The target is the archaeal 30S ribosomal protein S15.

Target sequence: MARWKTGKRPSKGRRPPAQPQKRIKKLNESRQVHFKYDLSRILSETDLEEGQKNSLTASLLVISTRRGIAEAKEYLKGKVEDGVIDESLYDKITSLLDRYSKWR

Starting nanobody, numbered sequentially along the chain: QVQLQESGGGLVQPGGSLRLSCAASGSDTRFSQMGWYRQDPGKGRELVALITRAGGIKYAGSVKGRFTISRDNAKNTVYLEMSSLKPEDTAVYYCNAERFRVKYPRTDFWGQGTQVTVSS

Computed backbone of the complex, before any changes:
């Protein structure tokens, strides 16, 4: 008796079709150089020490490319709460993050 | 539900030194900024010094080089070390503490004040 009736086509190893992935906004890596430049201009207008500027820049780049824009904004909120940056600087940097973001 | 308690004021001769302390107690004492203001009778309060939780400092020009602000975040306490005191420094000194929040009004608190008198 033929076994076609069982449908045995085990596609072993075949995964079901992927479910729609949740998209996350991240920094657009192809524009990262321009983001860094614009960020450095924003920070140059502040009284922050160079070490603080460098730390903010490095942290923003890592967080926004690896985790997302939302997480980078949460990092910045903590910096407002610690008195590192004021709300005006927070607004400028978050606007810059949004300008250079991309869905992934 | 926050209380600020100043101490360390008093009478001192010109050229002398004093150390003010302000300890915060109550709920949610993680302040973004603490500082000192002073007030002469019949005048408004003027800034003396500010310090942020991250260690950023600002002084009024009249006290630069003579006063030092510091804070202990673990104790929720701010200090003002005053040296080379002048009669013009005579005032009530008030402790201030603020929280900064994105997209929310700032919340601030004041102590009751401590008198500093610089006089012969």
């Amino acid at each position: 008796m033929a076994r076609w009736k069982t449908g045995k086509r085990p596609s072993k190893g075949r995964r079901p079709p992927a479910q729609p992935q949740k998209r996350i906004k991240k920094l657009n890596e192809s524009r990262q150089v321009h983001f860094k430049y614009d960020l450095s201009r924003i920070l140059s207008e502040t009284d922050l020490e160079e070490g603080q500027k460098n730390s903010l820049t490095a942290s923003l780049l890592v967080i926004s490319t690896r985790r997302g824009i939302a997480e980078a904004k949460e990092y910045l909120k903590g910096k407002v709460e610690d008195g590192v940056i004021d709300e005006s600087l927070y607004d400028k940097i978050t606007s810059l993050l949004d300008r250079y973001s991309k869905w992934r | 539900q926050v209380q600020l308690q100043e101490s360390g004021g008093g009478l001192v001769q010109p050229g002398g030194s004093l150390r003010l302390s302000c300890a915060a107690s109550g709920s949610d004492t993680r302040f973004s900024q603490m500082g000192w203001y002073r007030q002469d009778p019949g005048k408004g309060r003027e800034l003396v010094a500010l310090i942020t939780r991250a260690g950023g400092i600002k002084y009024a020009g009249s006290v630069k080089g003579r006063f030092t602000i510091s804070r202990d975040n673990a104790k929720n306490t701010v200090y003002l070390e005053m040296s080379s005191l002048k009669p013009e420094d005579t005032a009530v000194y008030y402790c201030n503490a603020e929280r900064f929040r994105v997209k929310y009004p700032r919340t601030d608190f004041w102590g009751q004040g401590t008198q500093v008198t610089v006089s012969s």

All structures and effects on binding described here are a structure prediction model's plausible guesses, and none was measured.

The first mutant of the nanobody combined Arg30Ser in CDR1 with Phe100Val and Val102Thr in CDR3, and the modelled interface deteriorated sharply. Originally, Arg30 formed a salt bridge with the target's Asp82, Phe100 rested against its Val80 and Gly83, and Val102 lay against its Lys77, Val80 and Tyr90. The mutant could not be placed reliably. Losing a charge, an aromatic ring and some hydrophobic surface could each have mattered. The starting sequence remained the working design.

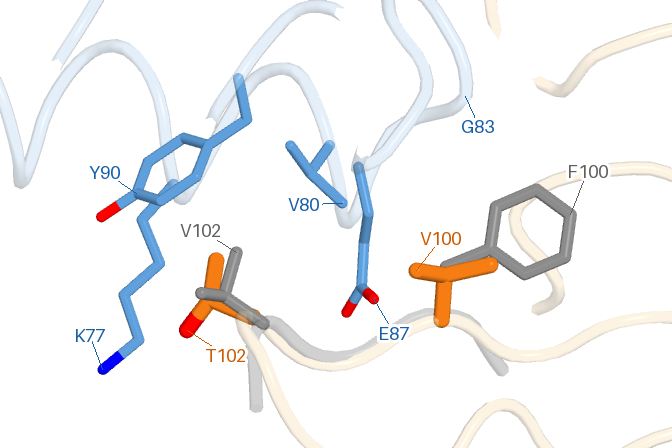
Val102Thr and Phe100Val near the target's Lys77, Val80, Gly83, Glu87 and Tyr90, with old side chains in gray, new ones in orange and target residues in blue. Here and below, any dashes link polar atoms that lie close in one sampled model; the description keeps to bonds found in a majority of the models.

With Ser32Gly in CDR1 and Phe100Leu and Arg101Gly in CDR3, the modelled interface again deteriorated greatly, and no trustworthy pose emerged. Ser32 had hydrogen-bonded to the backbone of the target's Glu81, while Arg101 only grazed its Glu87. The mutant gave up the serine hydroxyl and the phenylalanine ring, and its new glycines may have loosened both loops, but these effects could not be separated.

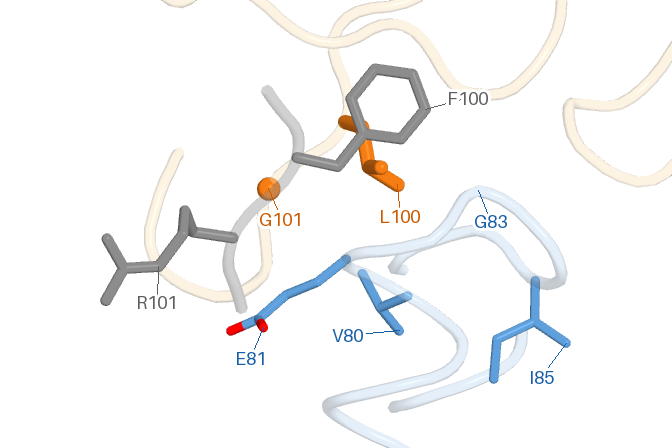
Phe100Leu and Arg101Gly beside the target's Val80, Glu81, Gly83 and Ile85.

Gln33Tyr alone, in CDR1, brought a large deterioration of the modelled interface. The glutamine had made no lasting contact, whereas the tyrosine leaned on the target's Gly83. Binder Arg101 gained packing against the target's Glu81, but Phe100 left Gly83 and Lys103 lost its backbone hydrogen bond to the target's Glu87. The new ring apparently competed with Phe100 for the same surface, so a gained contact came at the expense of existing ones.

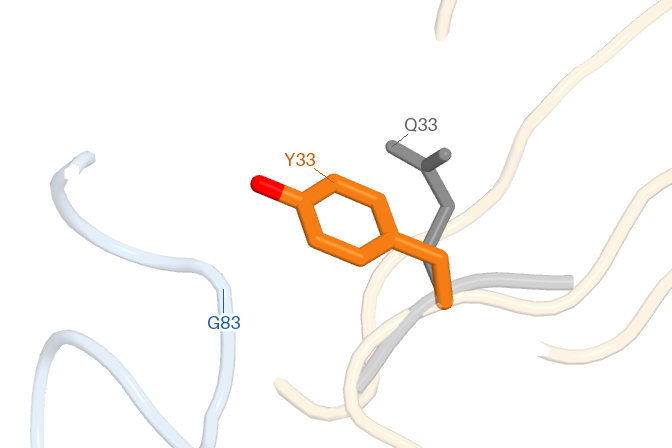
Gln33Tyr next to the target's Gly83.

Next came Ala54Ser in CDR2, and the modelled interface deteriorated severely. Ala54 had packed against the target's Asp82, and their backbones had shared a hydrogen bond. Serine adds only a hydroxyl, yet the model could no longer settle on a pose. A polar group may be awkward at such close quarters, though there were no dependable contacts to confirm this. The working design was still the starting sequence.

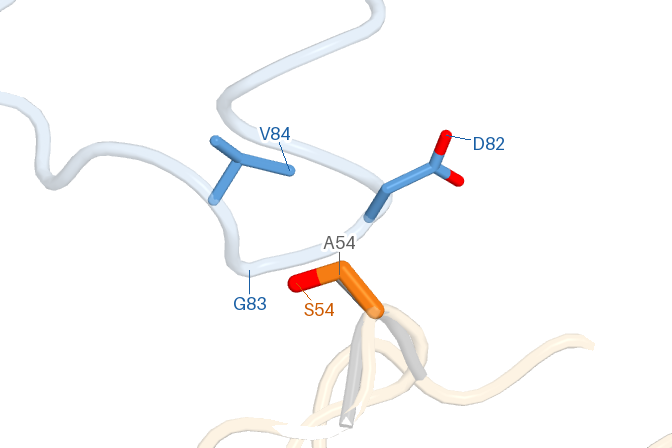
Ala54Ser, laid onto the earlier design's pose, with the target's Asp82, Gly83 and Val84.

Lys103Gly in CDR3 improved the modelled interface. The lysine had formed a salt bridge with the target's Asp91 and, through its backbone, a hydrogen bond with the target's Glu87. Glycine kept only the hydrogen bond. An exposed salt bridge can be worth little, since it competes with water and restrains a flexible side chain, although the contacts did not explain the gain itself. This mutant became the working design.

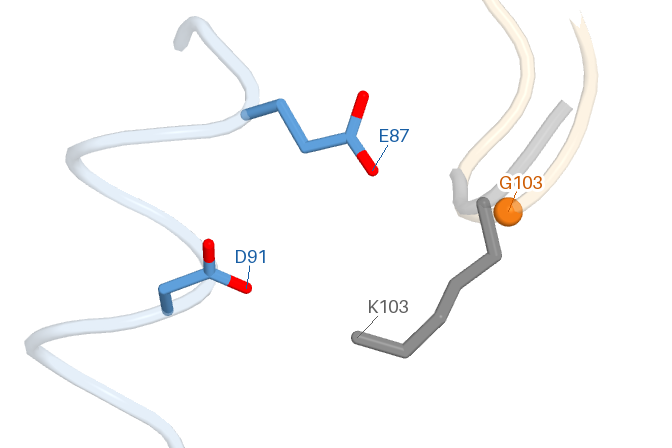
Lys103Gly near the target's Glu87 and Asp91.

The modelled interface deteriorated badly when Phe100Ile, Arg101Ile and Val102Leu were introduced together in CDR3. Leu102 retained the valine's partners and also reached the target's Glu87. Ile100, however, only brushed the target's Val80 and Glu81, where phenylalanine had sat firmly on Val80 and Gly83. Position 101 stayed peripheral, and binder Ala54 stopped packing on the target's Asp82. Hydrophobicity alone seemed insufficient in this loop, perhaps because a branched side chain cannot cover the surface as a flat ring does.

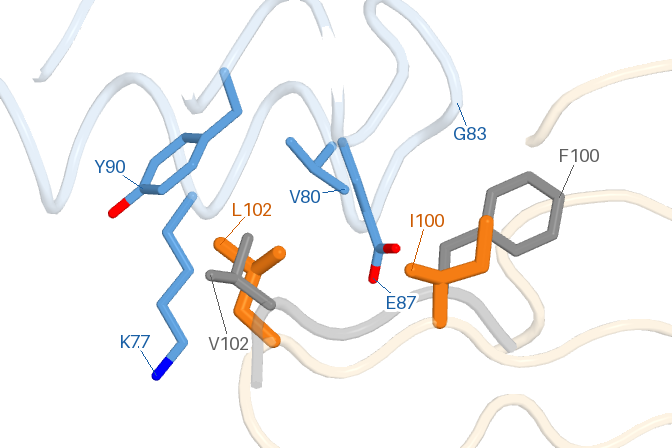
Val102Leu and Phe100Ile among the target's Lys77, Val80, Gly83, Glu87 and Tyr90.

Ser32Asn, Arg53Lys and Gly103Tyr, one in each CDR, together caused a steep deterioration of the modelled interface. Asn32 hydrogen-bonded to the target's backbone at Val80 and Glu81, and binder Arg101 gained a salt bridge with that glutamate. Against this, Lys53 still packed on the target's Asp82 but lacked the arginine's backbone bond to it, and Tyr103 traded the bond to the target's Glu87 for glancing contacts. Binder Arg30 also lost its salt bridge, and Phe100 slipped off the target's Gly83. The scattered losses suggested a shifted pose, and the Lys103Gly design was retained.

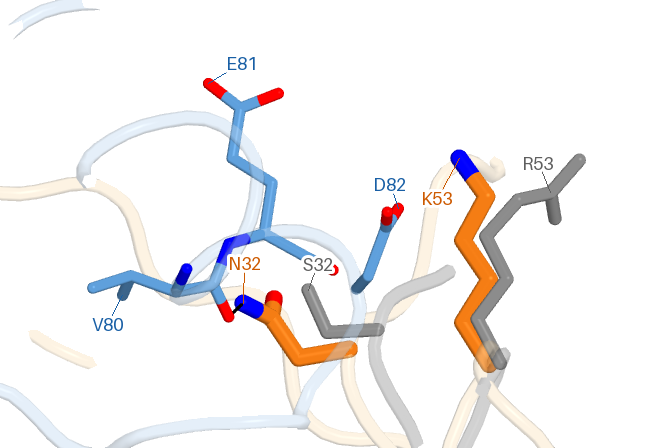
Ser32Asn and Arg53Lys beside the target's Val80, Glu81 and Asp82.

A mutant carrying Thr52Asn in CDR2 with Glu98Gln and Tyr104Arg in CDR3 improved the modelled interface. Thr52 had simply packed on the target's Gly83, and Asn52 added a hydrogen bond to its backbone. Position 98 made no stable contact before or after, Arg104 newly skimmed the target's Glu87, and binder Ala54 lost its hold on the target's Asp82. The new bond might have helped, as might a more positive charge facing an acidic patch, but no substitution could be credited individually. All three entered the working design.

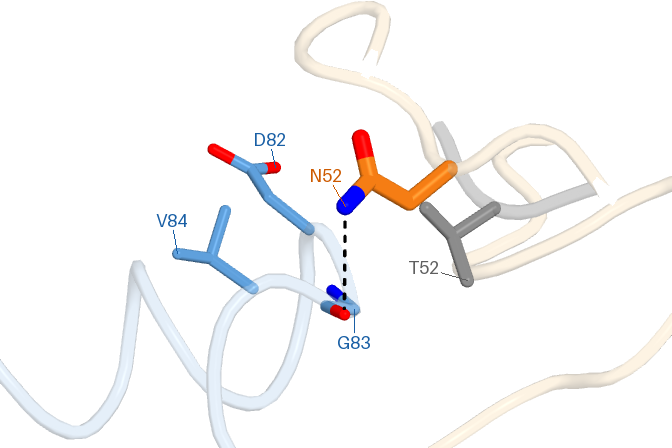
Thr52Asn alongside the target's Asp82, Gly83 and Val84.

Ser32Arg made the modelled interface deteriorate. In place of the serine's hydrogen bond to the target's Glu81 backbone, the arginine stretched across Glu81, Asp82 and Gly83 and formed a salt bridge with the target's Glu87. CDR3 found new contacts with those glutamates, but Phe100 lost the target's Gly83, Val102 lost its Val80, and Gly103 lost the bond to its Glu87. The charge suited the patch, yet the long side chain appeared to displace the neighbouring loop.

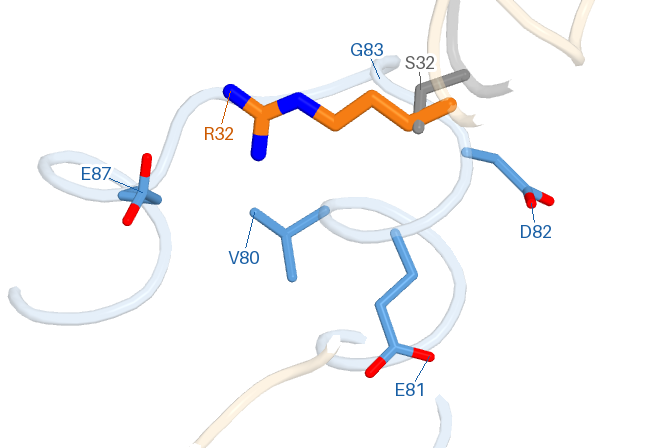
Ser32Arg with the target's Val80, Glu81, Asp82, Gly83 and Glu87.

After Asn52Lys, the modelled interface deteriorated as well. Lysine preserved both the packing on the target's Gly83 and the hydrogen bond to its backbone. Meanwhile, the backbone bond with the target's Asp82 passed from binder Arg53 to Ala54. The longer side chain may have nudged CDR2, but such similar contacts offered no clear explanation. Asn52 stayed.

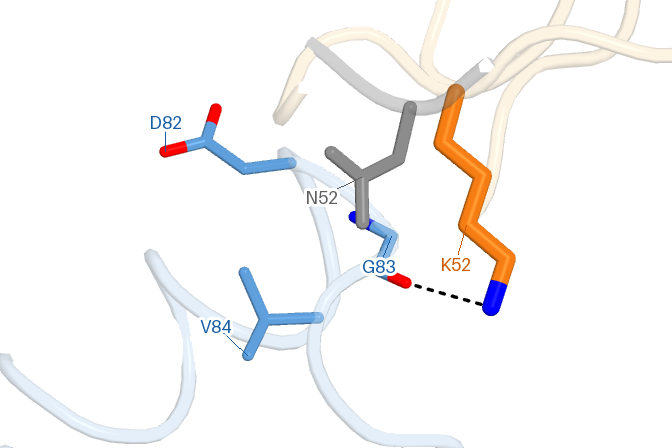
Asn52Lys near the target's Asp82, Gly83 and Val84.

Gly103His left the modelled interface essentially unchanged. Histidine kept the backbone hydrogen bond to the target's Glu87, packed against that residue and hydrogen-bonded to the target's Asp91, while binder Arg101 lost its packing on the target's Glu81. Position 103 evidently had room for a side chain, but reaching Asp91 again brought no net benefit. The working design kept glycine.

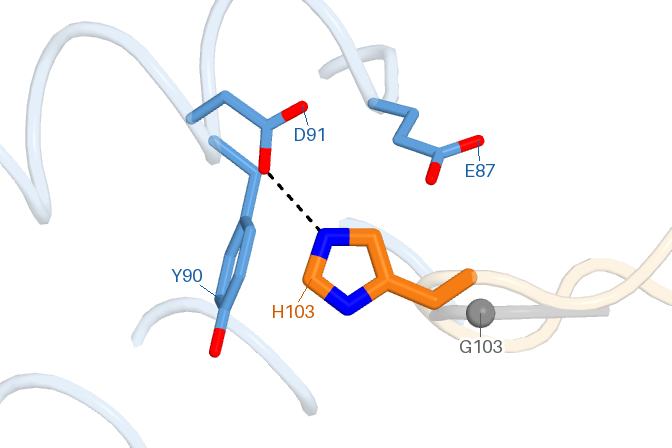
Gly103His beside the target's Glu87, Tyr90 and Asp91.

Combining Phe100Tyr, Arg101Thr and Val102Ile led to a deterioration of the modelled interface. Tyr100 covered the target's Val80 and Gly83 just as phenylalanine had. Thr101 gave up the arginine's packing on the target's Glu81 and only grazed its Glu87, while Ile102 kept the target's Val80 and Tyr90 but exchanged Lys77 for Glu87. The cost may have arisen at 101 or 102, although the tyrosine hydroxyl could not be excluded. None of these was carried forward.

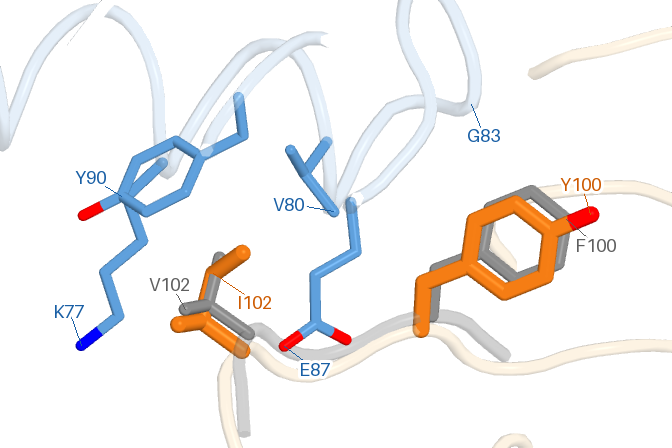
Val102Ile and Phe100Tyr against the target's Lys77, Val80, Gly83, Glu87 and Tyr90.

With Phe100Trp alone, the modelled interface improved. Tryptophan kept the contacts with the target's Val80 and Gly83 and extended to its Ile85 and Asp86. Binder Gln33 also gained a hydrogen bond to the backbone of the target's Gly83. Because glycine has no side chain, it leaves backbone accessible to a flat ring, and the broader indole probably covered more of this loop. Trp100 joined the working design.

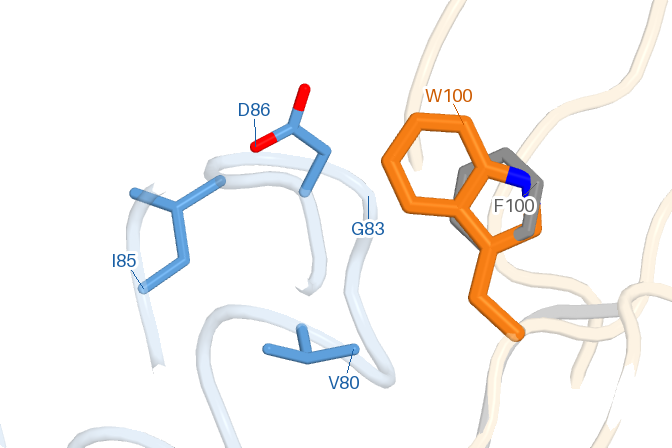
Phe100Trp over the target's Val80, Gly83, Ile85 and Asp86.

The modelled interface deteriorated with Trp100His. Of the tryptophan's packing partners, histidine kept only the target's Val80, though it added a hydrogen bond to its Glu87. In CDR1, Arg30 gained a salt bridge with the target's Glu81, Ser32 switched to bonding that residue through its own backbone, and Gln33 lost its bond to the target's Gly83. The new polar contacts apparently could not compensate for a smaller ring.

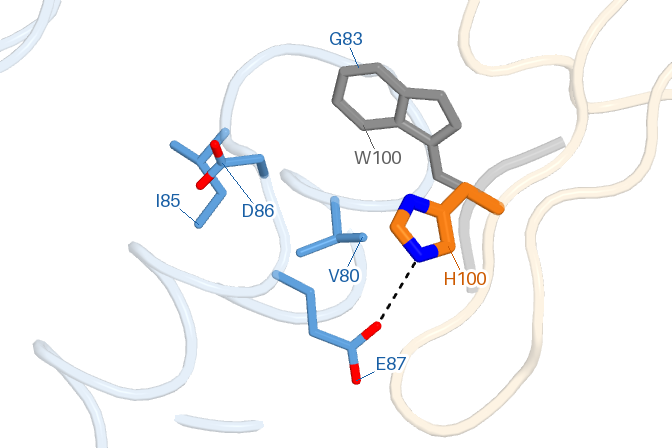
Trp100His with the target's Val80, Gly83, Ile85, Asp86 and Glu87.

Trp100Asn likewise caused the modelled interface to deteriorate. Asparagine packed only on the target's Val80, abandoning its Gly83, Ile85 and Asp86, and the hydrogen bond from binder Gln33 vanished again. A short amide presumably offered too little surface to span the site.

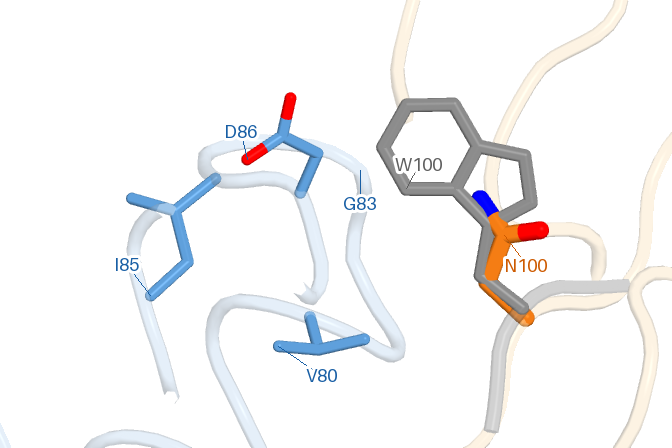
Trp100Asn near the target's Val80, Gly83, Ile85 and Asp86.

When Asn52Arg, Trp100Phe and Arg101Asn were made together, the modelled interface deteriorated drastically. Arg52 kept the contacts with the target's Gly83 and added a salt bridge to its Asp86. Phe100 touched the target's Glu87 instead of Ile85, and Asn101 let go of its Glu81. Binder Ala54 and Arg106 gained contacts with the target's Val84 and Glu87, respectively, but Gln33, Arg53 and Gly103 all lost hydrogen bonds. The earlier comparison of phenylalanine with tryptophan suggested that position 100 bore part of the cost, and the new salt bridges did not offset the losses.

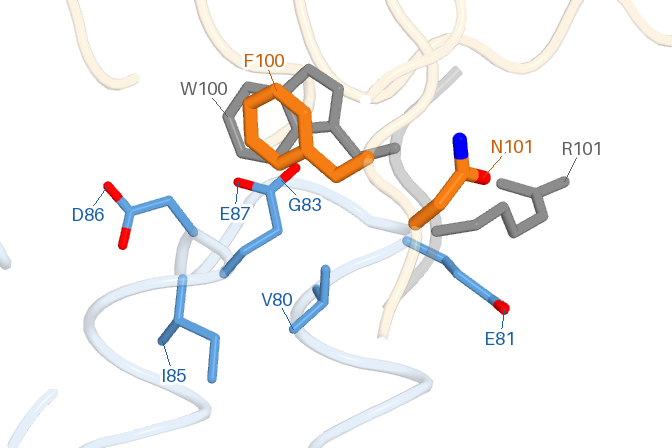
Trp100Phe and Arg101Asn beside the target's Val80, Glu81, Gly83, Ile85, Asp86 and Glu87.

Trp100Arg also produced a deterioration of the modelled interface. Despite the acidic residues nearby, arginine formed no salt bridge and packed only on the target's Val80, and binder Gln33 lost its bond to the target's Gly83. Length and positive charge seemed a poor replacement for a broad, rigid ring, so tryptophan stayed.

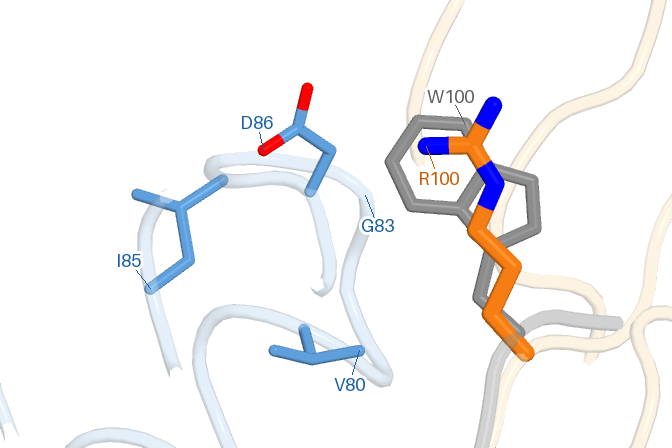
Trp100Arg near the target's Val80, Gly83, Ile85 and Asp86.

The best design overall carried Thr52Asn, Glu98Gln, Phe100Trp, Lys103Gly and Tyr104Arg. Its modelled interface was confidently predicted and greatly improved over the start.

Final nanobody: QVQLQESGGGLVQPGGSLRLSCAASGSDTRFSQMGWYRQDPGKGRELVALINRAGGIKYAGSVKGRFTISRDNAKNTVYLEMSSLKPEDTAVYYCNAQRWRVGRPRTDFWGQGTQVTVSS

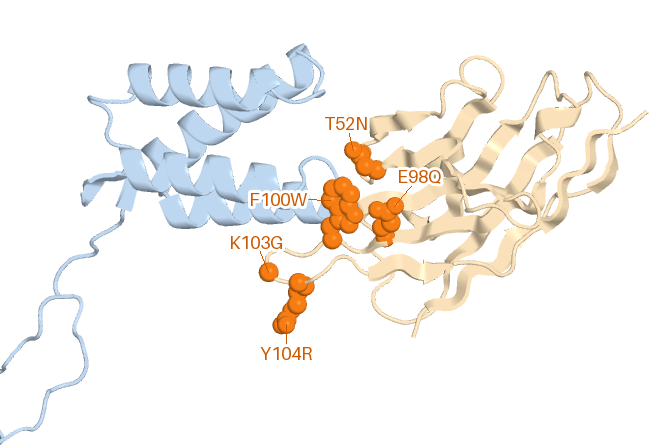
The whole final complex, with the target in pale blue, the binder in pale orange and the side chains that differ from the start as orange spheres.

For this target, the predictions favored a binder that covers the loop from Gly83 to Asp86 and the helical residues on either side. The centerpiece was a large aromatic side chain at binder position 100, where tryptophan outperformed phenylalanine, histidine, asparagine and arginine. Beside it, the compact, hydrophobic Val102 met the target's Lys77, Val80 and Tyr90, and Arg101 packed on its Glu81, although these two binder positions were changed only in combinations.

Around that core, the predictions favored modest polar side chains that bond to the target's backbone: Ser32 to Glu81, and Gln33 and Asn52 to Gly83. The target's Asp82 was held by a salt bridge from binder Arg30 and by the packing and backbone bond of Arg53. Binder position 54 did much better as alanine than as serine. At 103, the backbone bond to the target's Glu87 seemed to matter more than a side chain, with glycine and histidine serving about equally.

The predictions argued against bulky residues at binder positions 32 and 33, long basic ones at 52, and smaller or more polar replacements for Trp100. Extra salt bridges to this acidic surface were not enough when they came at the cost of the central packing or the backbone hydrogen bonds.